Scientist: The target is an archaeal four-helix bundle protein: MVVMSLVNIERGILNFGVYKELFPLVINTYKFLEENKSSINDNFIFQETISNLINILSFLSKGYNKYHSNEKSLLYSYSRDCVSTTQSNLLILSEINKDLSKDKILFFYNQFEEKIKYFNGLIKKIEENKK

The starting binder is an antibody Fv: VH: QVQLQQSDAELVKPGASVKISCKASGYYLDFVDLHWVKQKPEQGLEWIGYIYPYYGTTKYNEKFKGKATLTADKSSSTAYMQLNSLTSEDSAVYFCKMFSDSYWGQGTTLTVSS VL: DIVMTQSQKFMSTSLGNRVSVTCKASQNIDDNLAWFQQKPGQSPKTLIYSAFAQKSGVPDRFTGSGSGTDFTLTINNVQSEDLAEYFCQQDYSDPHTFGGGTKLEIK

This is the structural model for those sequences.
Amino acid sequence: MVVMSLVNIERGILNFGVYKELFPLVINTYKFLEENKSSINDNFIFQETISNLINILSFLSKGYNKYHSNEKSLLYSYSRDCVSTTQSNLLILSEINKDLSKDKILFFYNQFEEKIKYFNGLIKKIEENKK
Amino acid sequence: QVQLQQSDAELVKPGASVKISCKASGYYLDFVDLHWVKQKPEQGLEWIGYIYPYYGTTKYNEKFKGKATLTADKSSSTAYMQLNSLTSEDSAVYFCKMFSDSYWGQGTTLTVSS
Amino acid sequence: DIVMTQSQKFMSTSLGNRVSVTCKASQNIDDNLAWFQQKPGQSPKTLIYSAFAQKSGVPDRFTGSGSGTDFTLTINNVQSEDLAEYFCQQDYSDPHTFGGGTKLEIK
Repeated sequence: MVVMSLVNIERGILNFGVYKELFPLVINTYKFLEENKSSINDNFIFQETISNLINILSFLSKGYNKYHSNEKSLLYSYSRDCVSTTQSNLLILSEINKDLSKDKILFFYNQFEEKIKYFNGLIKKIEENKK
Repeated sequence: QVQLQQSDAELVKPGASVKISCKASGYYLDFVDLHWVKQKPEQGLEWIGYIYPYYGTTKYNEKFKGKATLTADKSSSTAYMQLNSLTSEDSAVYFCKMFSDSYWGQGTTLTVSS
Repeated sequence: DIVMTQSQKFMSTSLGNRVSVTCKASQNIDDNLAWFQQKPGQSPKTLIYSAFAQKSGVPDRFTGSGSGTDFTLTINNVQSEDLAEYFCQQDYSDPHTFGGGTKLEIK
């Protein structure tokens, strides 16, 4: 899938709204962190942030492929937890690395905050539909 | 903040070509579908197509194949739409937008007049 | 092509009222629907994406609902700044298509 252009995947997970919204945000946050890697110097928080970024998408993919609604909502809530952890880690990185752009950190933080609200609505909708 | 800044309004003659630009700031365009939309007065919105800048991959609404050509320059975070063989039917406001974050450019007014 | 139908082209209401703008898809699009607001002379602004997800900075009085083929944008407690045209769009299938729009007038 990633080997081929994403534009050639017309169905499946690319029609999953929250995945479509999170994928470019995750990639852009990753690229921001990689471009500033020298300012961060191999700290544990940097690596944890990268791991959580990857896991946002991993848990969405796992939940998308579940049959039962309770399993879906659980896995989507794990993805939301990874978003929350990413937000916390971005704040920590901003405080301990004075060379990082605070404006860029706040931009990504606020973008993830919008996605938290999306996750909350998605999970509520799944639980209300009981299927 | 993410901003999509489009090039200025164009007044051109029939038969000419025009190239409209859309420059992104605050976000990397490489991995985002960048869409183009046409709006004529009193006629709603029409989807022209999109480009995925990392691969240069394009998709077009069949109505605009041959009329529009979408390109991107990753190094400048700028996407382009070229419109060929202009007629009065091409007079419209043209928008770029980012699909995933649904952010819209300010629009570029094209007037095709003799 | 998937046809998006907004059956009401014009709606009129009073301040503080609740209005519902509807959009119907010619086939199932799951939740792949967005709502846009366009004020005169301005570019469109995203209000709702994925049928129900509110874009950041959009007032809470704007809500989206529905899935499949029938979708609704609800505006609670209508304000004077809500004077605009409202469009739906599907992104389920190429070509991505828009509804014809609904113009909201506030009297």

Where does it sit?

Colleague: Across the helices. The heavy chain (HC) meets the target around N28, K31 and F107, and the light chain (LC) around K20, E114 and Y118. Numbering is sequential along each chain, and residues without HC or LC are the target's. All structures and binding effects here are model predictions, so experiments might show something different.

Scientist: Characterise binding for the candidate with HC F99Q, LC D31Q and LC A53Y.

Colleague: Severely impaired, by prediction. HC F99 originally rests on K20, LC D31 pairs with K125, and LC A53 touches Y118. The candidate has no reliable pose, and no edit can be singled out.

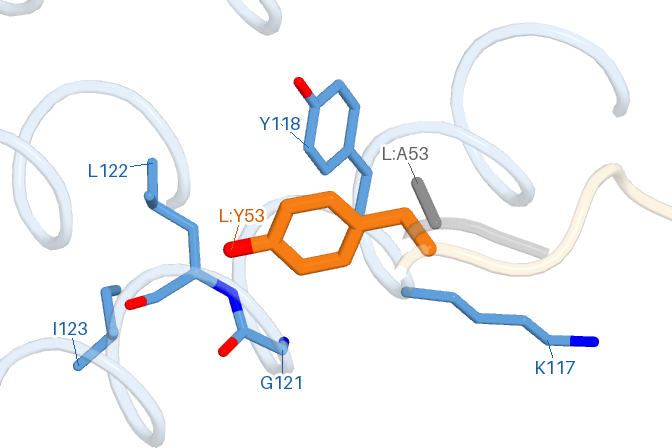
LC A53Y overlaid on the earlier pose near Y118, G121 and L122, with the old side chain gray, the new one orange and target residues blue. Each close-up shows one of several predicted models, with close polar atoms joined by dashes; the text goes by what most predictions agree on, which may be fewer bonds.

Scientist: What follows from HC V32I, HC S100G and LC K55Y?

Colleague: Decline, predicted to be large. The HC positions only graze the target beforehand, while LC K55 forms a salt bridge with E114. Tyrosine cannot supply that charge, but with three edits and no dependable pose, the cause is uncertain.

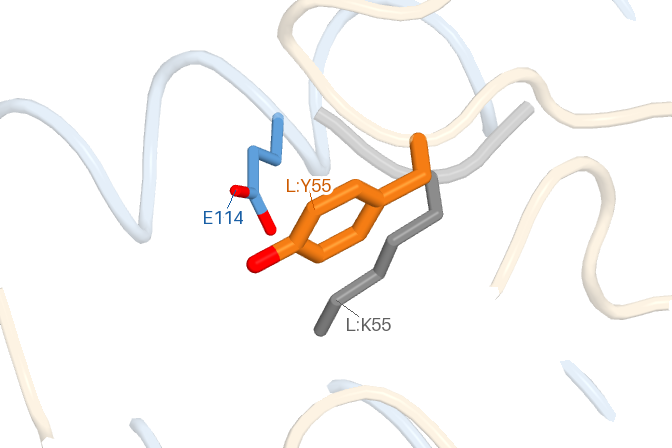
LC K55Y beside E114.

Scientist: With LC D31V, LC Y49P and LC S56R, does the binder hold on differently?

Colleague: Yes, its predicted hold is far weaker, and its placement is unresolved. The edits remove the K125 salt bridge, a serine bonded to E114, and a tyrosine that lies against E21, E114 and Y118. Any of these could matter.

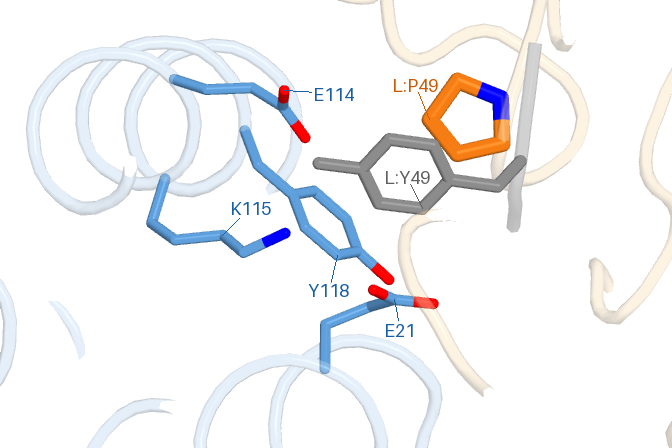
LC Y49P overlaid on the earlier pose near E21, E114, K115 and Y118.

Scientist: Which way does affinity move with HC Y28K?

Colleague: Sharply downward in the model, with no convincing pose. The tyrosine covers K31, F32 and E35 and hydrogen-bonds to E35. Lysine lacks that flat surface and may be repelled by K31.

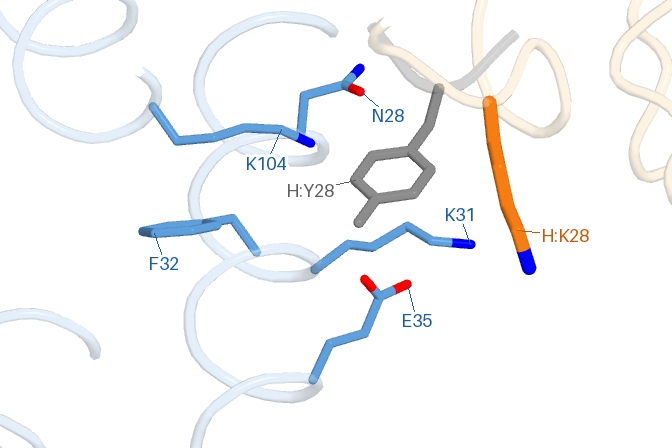
HC Y28K overlaid on the earlier pose near K31, F32 and E35.

Scientist: How would you characterise LC S93T?

Colleague: Predicted binding is about unchanged. Neither side chain makes a lasting target contact, so the extra methyl seems to add nothing. We keep the starting design.

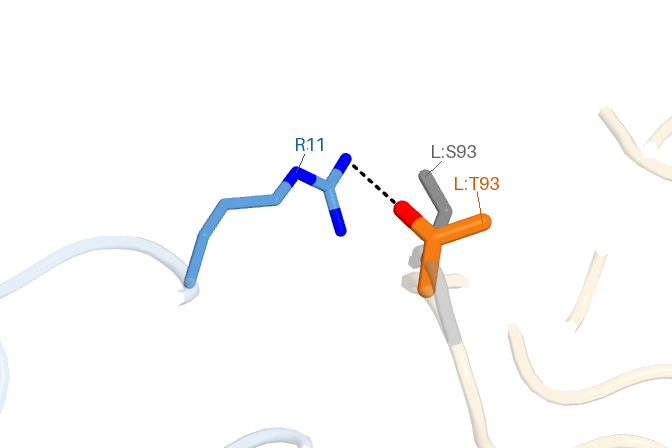
LC S93T near R11.

Scientist: A verdict on HC Y28D?

Colleague: Decline, by prediction, though smaller than with lysine. Again there is no trustworthy pose. Since both charges do worse, the ring's packing probably matters here.

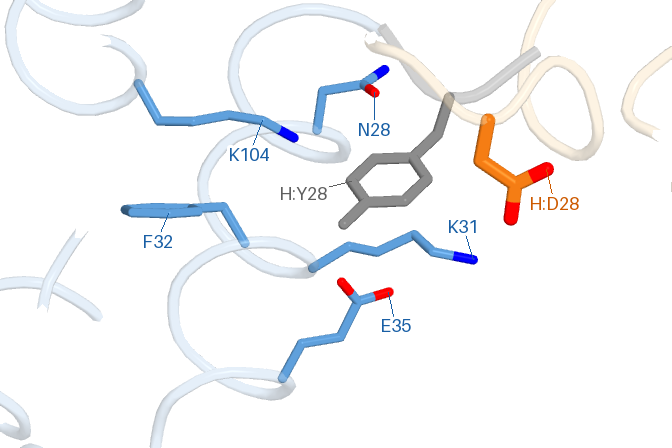
HC Y28D overlaid on the earlier pose near K31, F32 and E35.

Scientist: If we swap in LC K55R, does the hold change?

Colleague: Yes, it is predicted to hold better. Lysine pairs with E114 alone, whereas arginine reaches both E114 and E21. Its longer reach and broad charged tip apparently outweigh the nearby positive K115. This becomes the current lead.

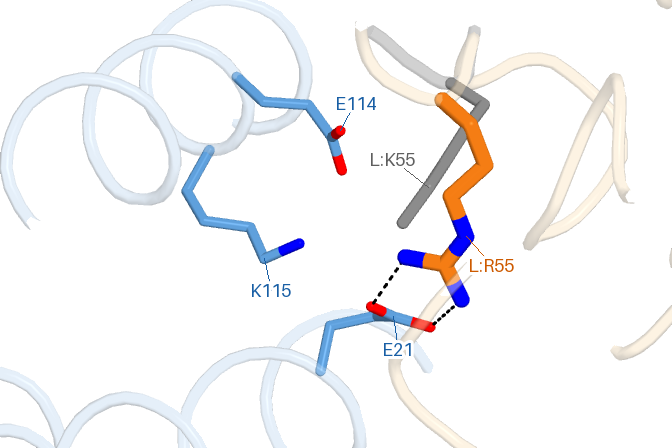
LC K55R with E21, E114 and K115.

Scientist: Where does affinity go with HC D101F?

Colleague: Upward, as computed. The aspartate has no stable partner, while phenylalanine settles against L25 and Q111, plausibly burying exposed nonpolar surface. HC Y27 also gains K104 and F108 while leaving N28, and HC Y28 loses its bond to E35. The current lead now carries both edits.

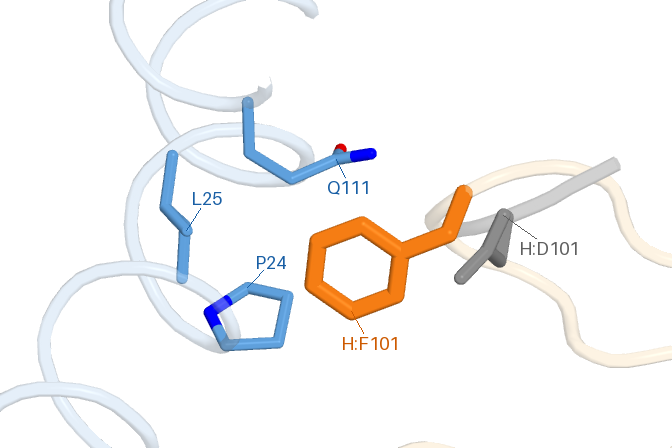
HC D101F with P24, L25 and Q111.

Scientist: Characterise the outcome of HC F101Y.

Colleague: Impaired binding is predicted. The ring keeps Q111 but trades L25 for F107, while HC Y27 loses F108 and HC Y103 loses F107. The added hydroxyl may fit poorly in this largely greasy patch.

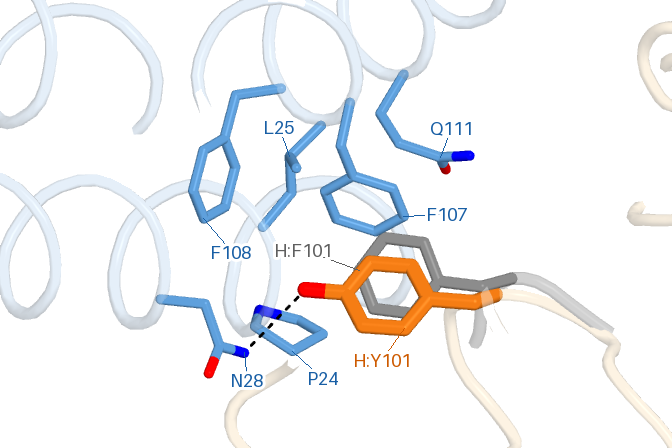
HC F101Y with L25, F107, F108 and Q111.

Scientist: And HC S100N?

Colleague: Decline, in the model. Asparagine keeps serine's contact with P24 and adds a hydrogen bond to the K20 backbone. HC Y28 regains its E35 bond, while HC F31 stops packing on N28. These contacts don't readily explain the drop.

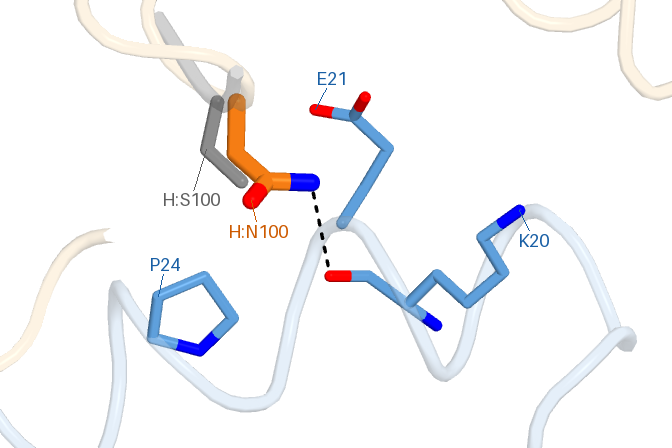
HC S100N with K20, E21 and P24.

Scientist: Does HC T57Y alter the grip?

Colleague: Yes, the predicted grip loosens. Threonine touches V2, but tyrosine finds no lasting contact, and HC Y27 loses F108. The ring may be too large to sit where threonine does.

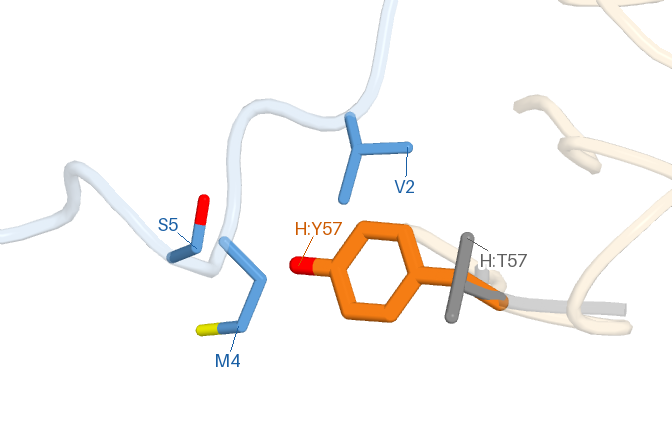
HC T57Y near V2, M4 and S5.

Scientist: In which direction does LC D91W take affinity?

Colleague: Steeply downward, by prediction. Aspartate holds K20 through a salt bridge and a backbone hydrogen bond. Tryptophan loses both and lies against N15 and G17. HC D33 takes up a salt bridge with K20, but HC contacts with M1 and V2 go. The original charge pair appears hard to replace.

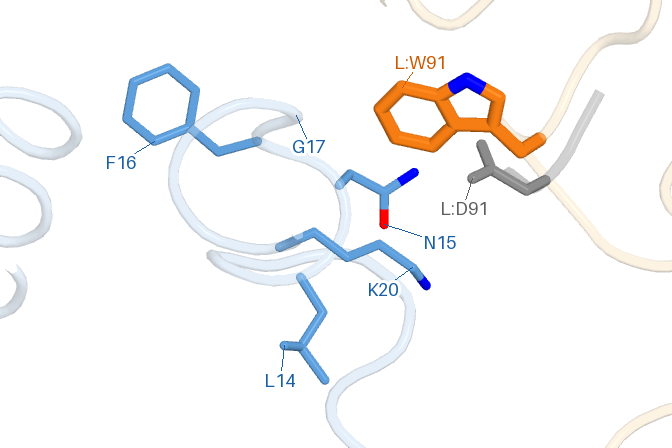
LC D91W with N15, G17 and K20.

Scientist: Characterise HC T58I, LC R55K and LC Y92F together.

Colleague: Predicted binding is greatly impaired. HC I58 loses a marginal touch on S5. LC K55 keeps the E114 salt bridge but not the packing, and LC F92 touches R11 and N15 without the earlier backbone bonds to them. Undoing the arginine probably contributes, though its share isn't isolated.

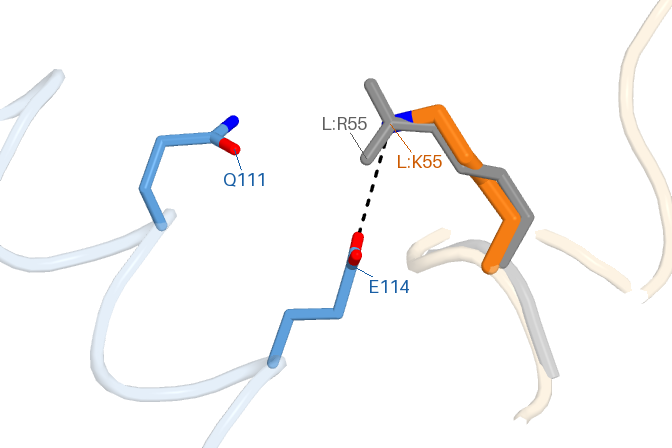
LC R55K with Q111 and E114.

Scientist: Give me a verdict on HC Y54G, HC S100P and LC Y92F.

Colleague: Improvement, as modelled. HC position 54 has no steady contact either way, HC P100 still meets P24, and LC F92 keeps the backbone bonds to R11 and N15 this time. Proline might stiffen the loop, but the contacts reveal no gain and no single edit earns the credit. All three join the current lead.

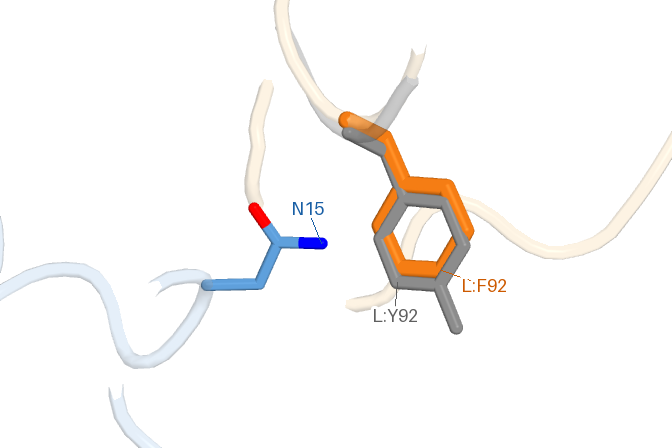
LC Y92F beside N15.

Scientist: Swap in HC Y27V, HC F31D and HC Y50W. Does it hold differently?

Colleague: Yes, much less well, by prediction. HC V27 loses the ring's contacts with K104, F107 and F108. HC D31 gains a salt bridge with K31 but gives up I27, and HC W50 leans on S5. Lost aromatic packing is a plausible cause, though the edits can't be separated.

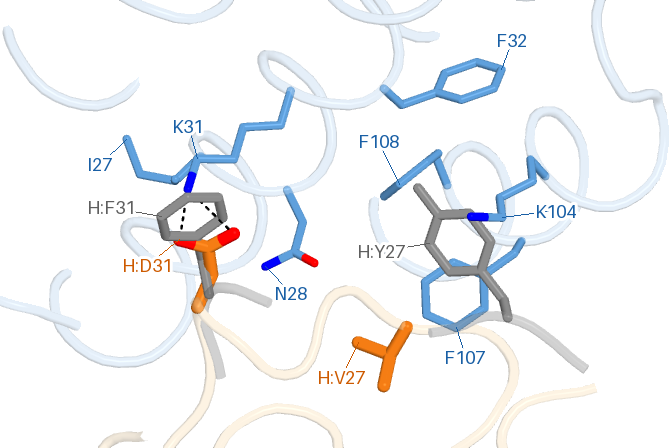
HC F31D and HC Y27V with I27, K31, K104, F107 and F108.

Scientist: Which way does affinity go with HC P100S, HC F101Y and LC F92Y?

Colleague: Downward, in the model. HC S100 keeps P24, and HC Y101 keeps L25, F107 and Q111. LC Y92 bonds to the E10 backbone instead of R11 and N15, and HC Y27 loses K104. The drop fits the earlier result for HC F101Y, but the two reversions could contribute.

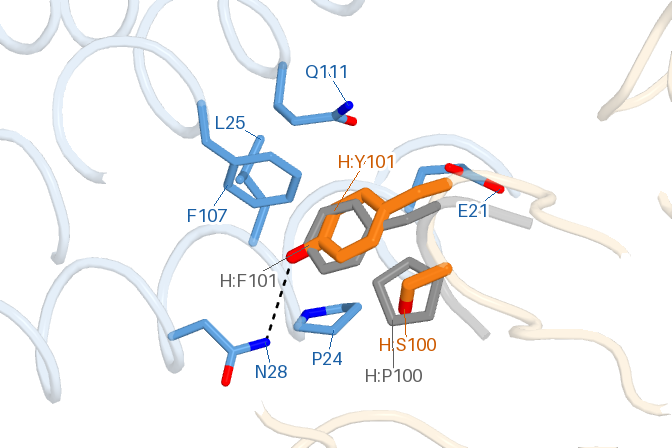
HC F101Y and HC P100S with P24, L25, F107 and Q111.

Scientist: So which design comes out best?

Colleague: The one with HC Y54G, HC S100P, HC D101F, LC K55R and LC Y92F. It has a confident pose and is predicted to bind far better than the start: VH: QVQLQQSDAELVKPGASVKISCKASGYYLDFVDLHWVKQKPEQGLEWIGYIYPGYGTTKYNEKFKGKATLTADKSSSTAYMQLNSLTSEDSAVYFCKMFPFSYWGQGTTLTVSS VL: DIVMTQSQKFMSTSLGNRVSVTCKASQNIDDNLAWFQQKPGQSPKTLIYSAFAQRSGVPDRFTGSGSGTDFTLTINNVQSEDLAEYFCQQDFSDPHTFGGGTKLEIK

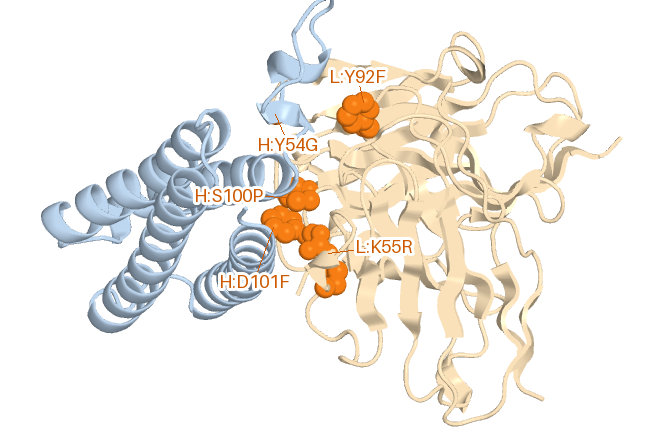
The final complex, with the target pale blue, the binder pale orange and side chains that differ from the start as orange spheres.

Scientist: What does this target want from a binder?

Colleague: The predictions favor aromatic packing alongside well-placed charges. Single edits support phenylalanine at HC 101 against L25, F107 and Q111, arginine at LC 55 toward E21 and E114, and aspartate at LC 91 for K20. They also support threonine at HC 57 and tyrosine at HC 28, although that ring is not a main contact in the final pose.

Less directly, they favor keeping HC Y27 on F107 and F108, HC F31 on I27, and LC Y49 and LC F52 around Y118. HC G54, HC P100 and LC F92 are supported only as a group.

They argue against lysine or aspartate at HC 28, tyrosine at HC 57 or HC 101, asparagine at HC 100 and tryptophan at LC 91. An extra hydrogen bond or a bigger ring does not by itself improve predicted binding.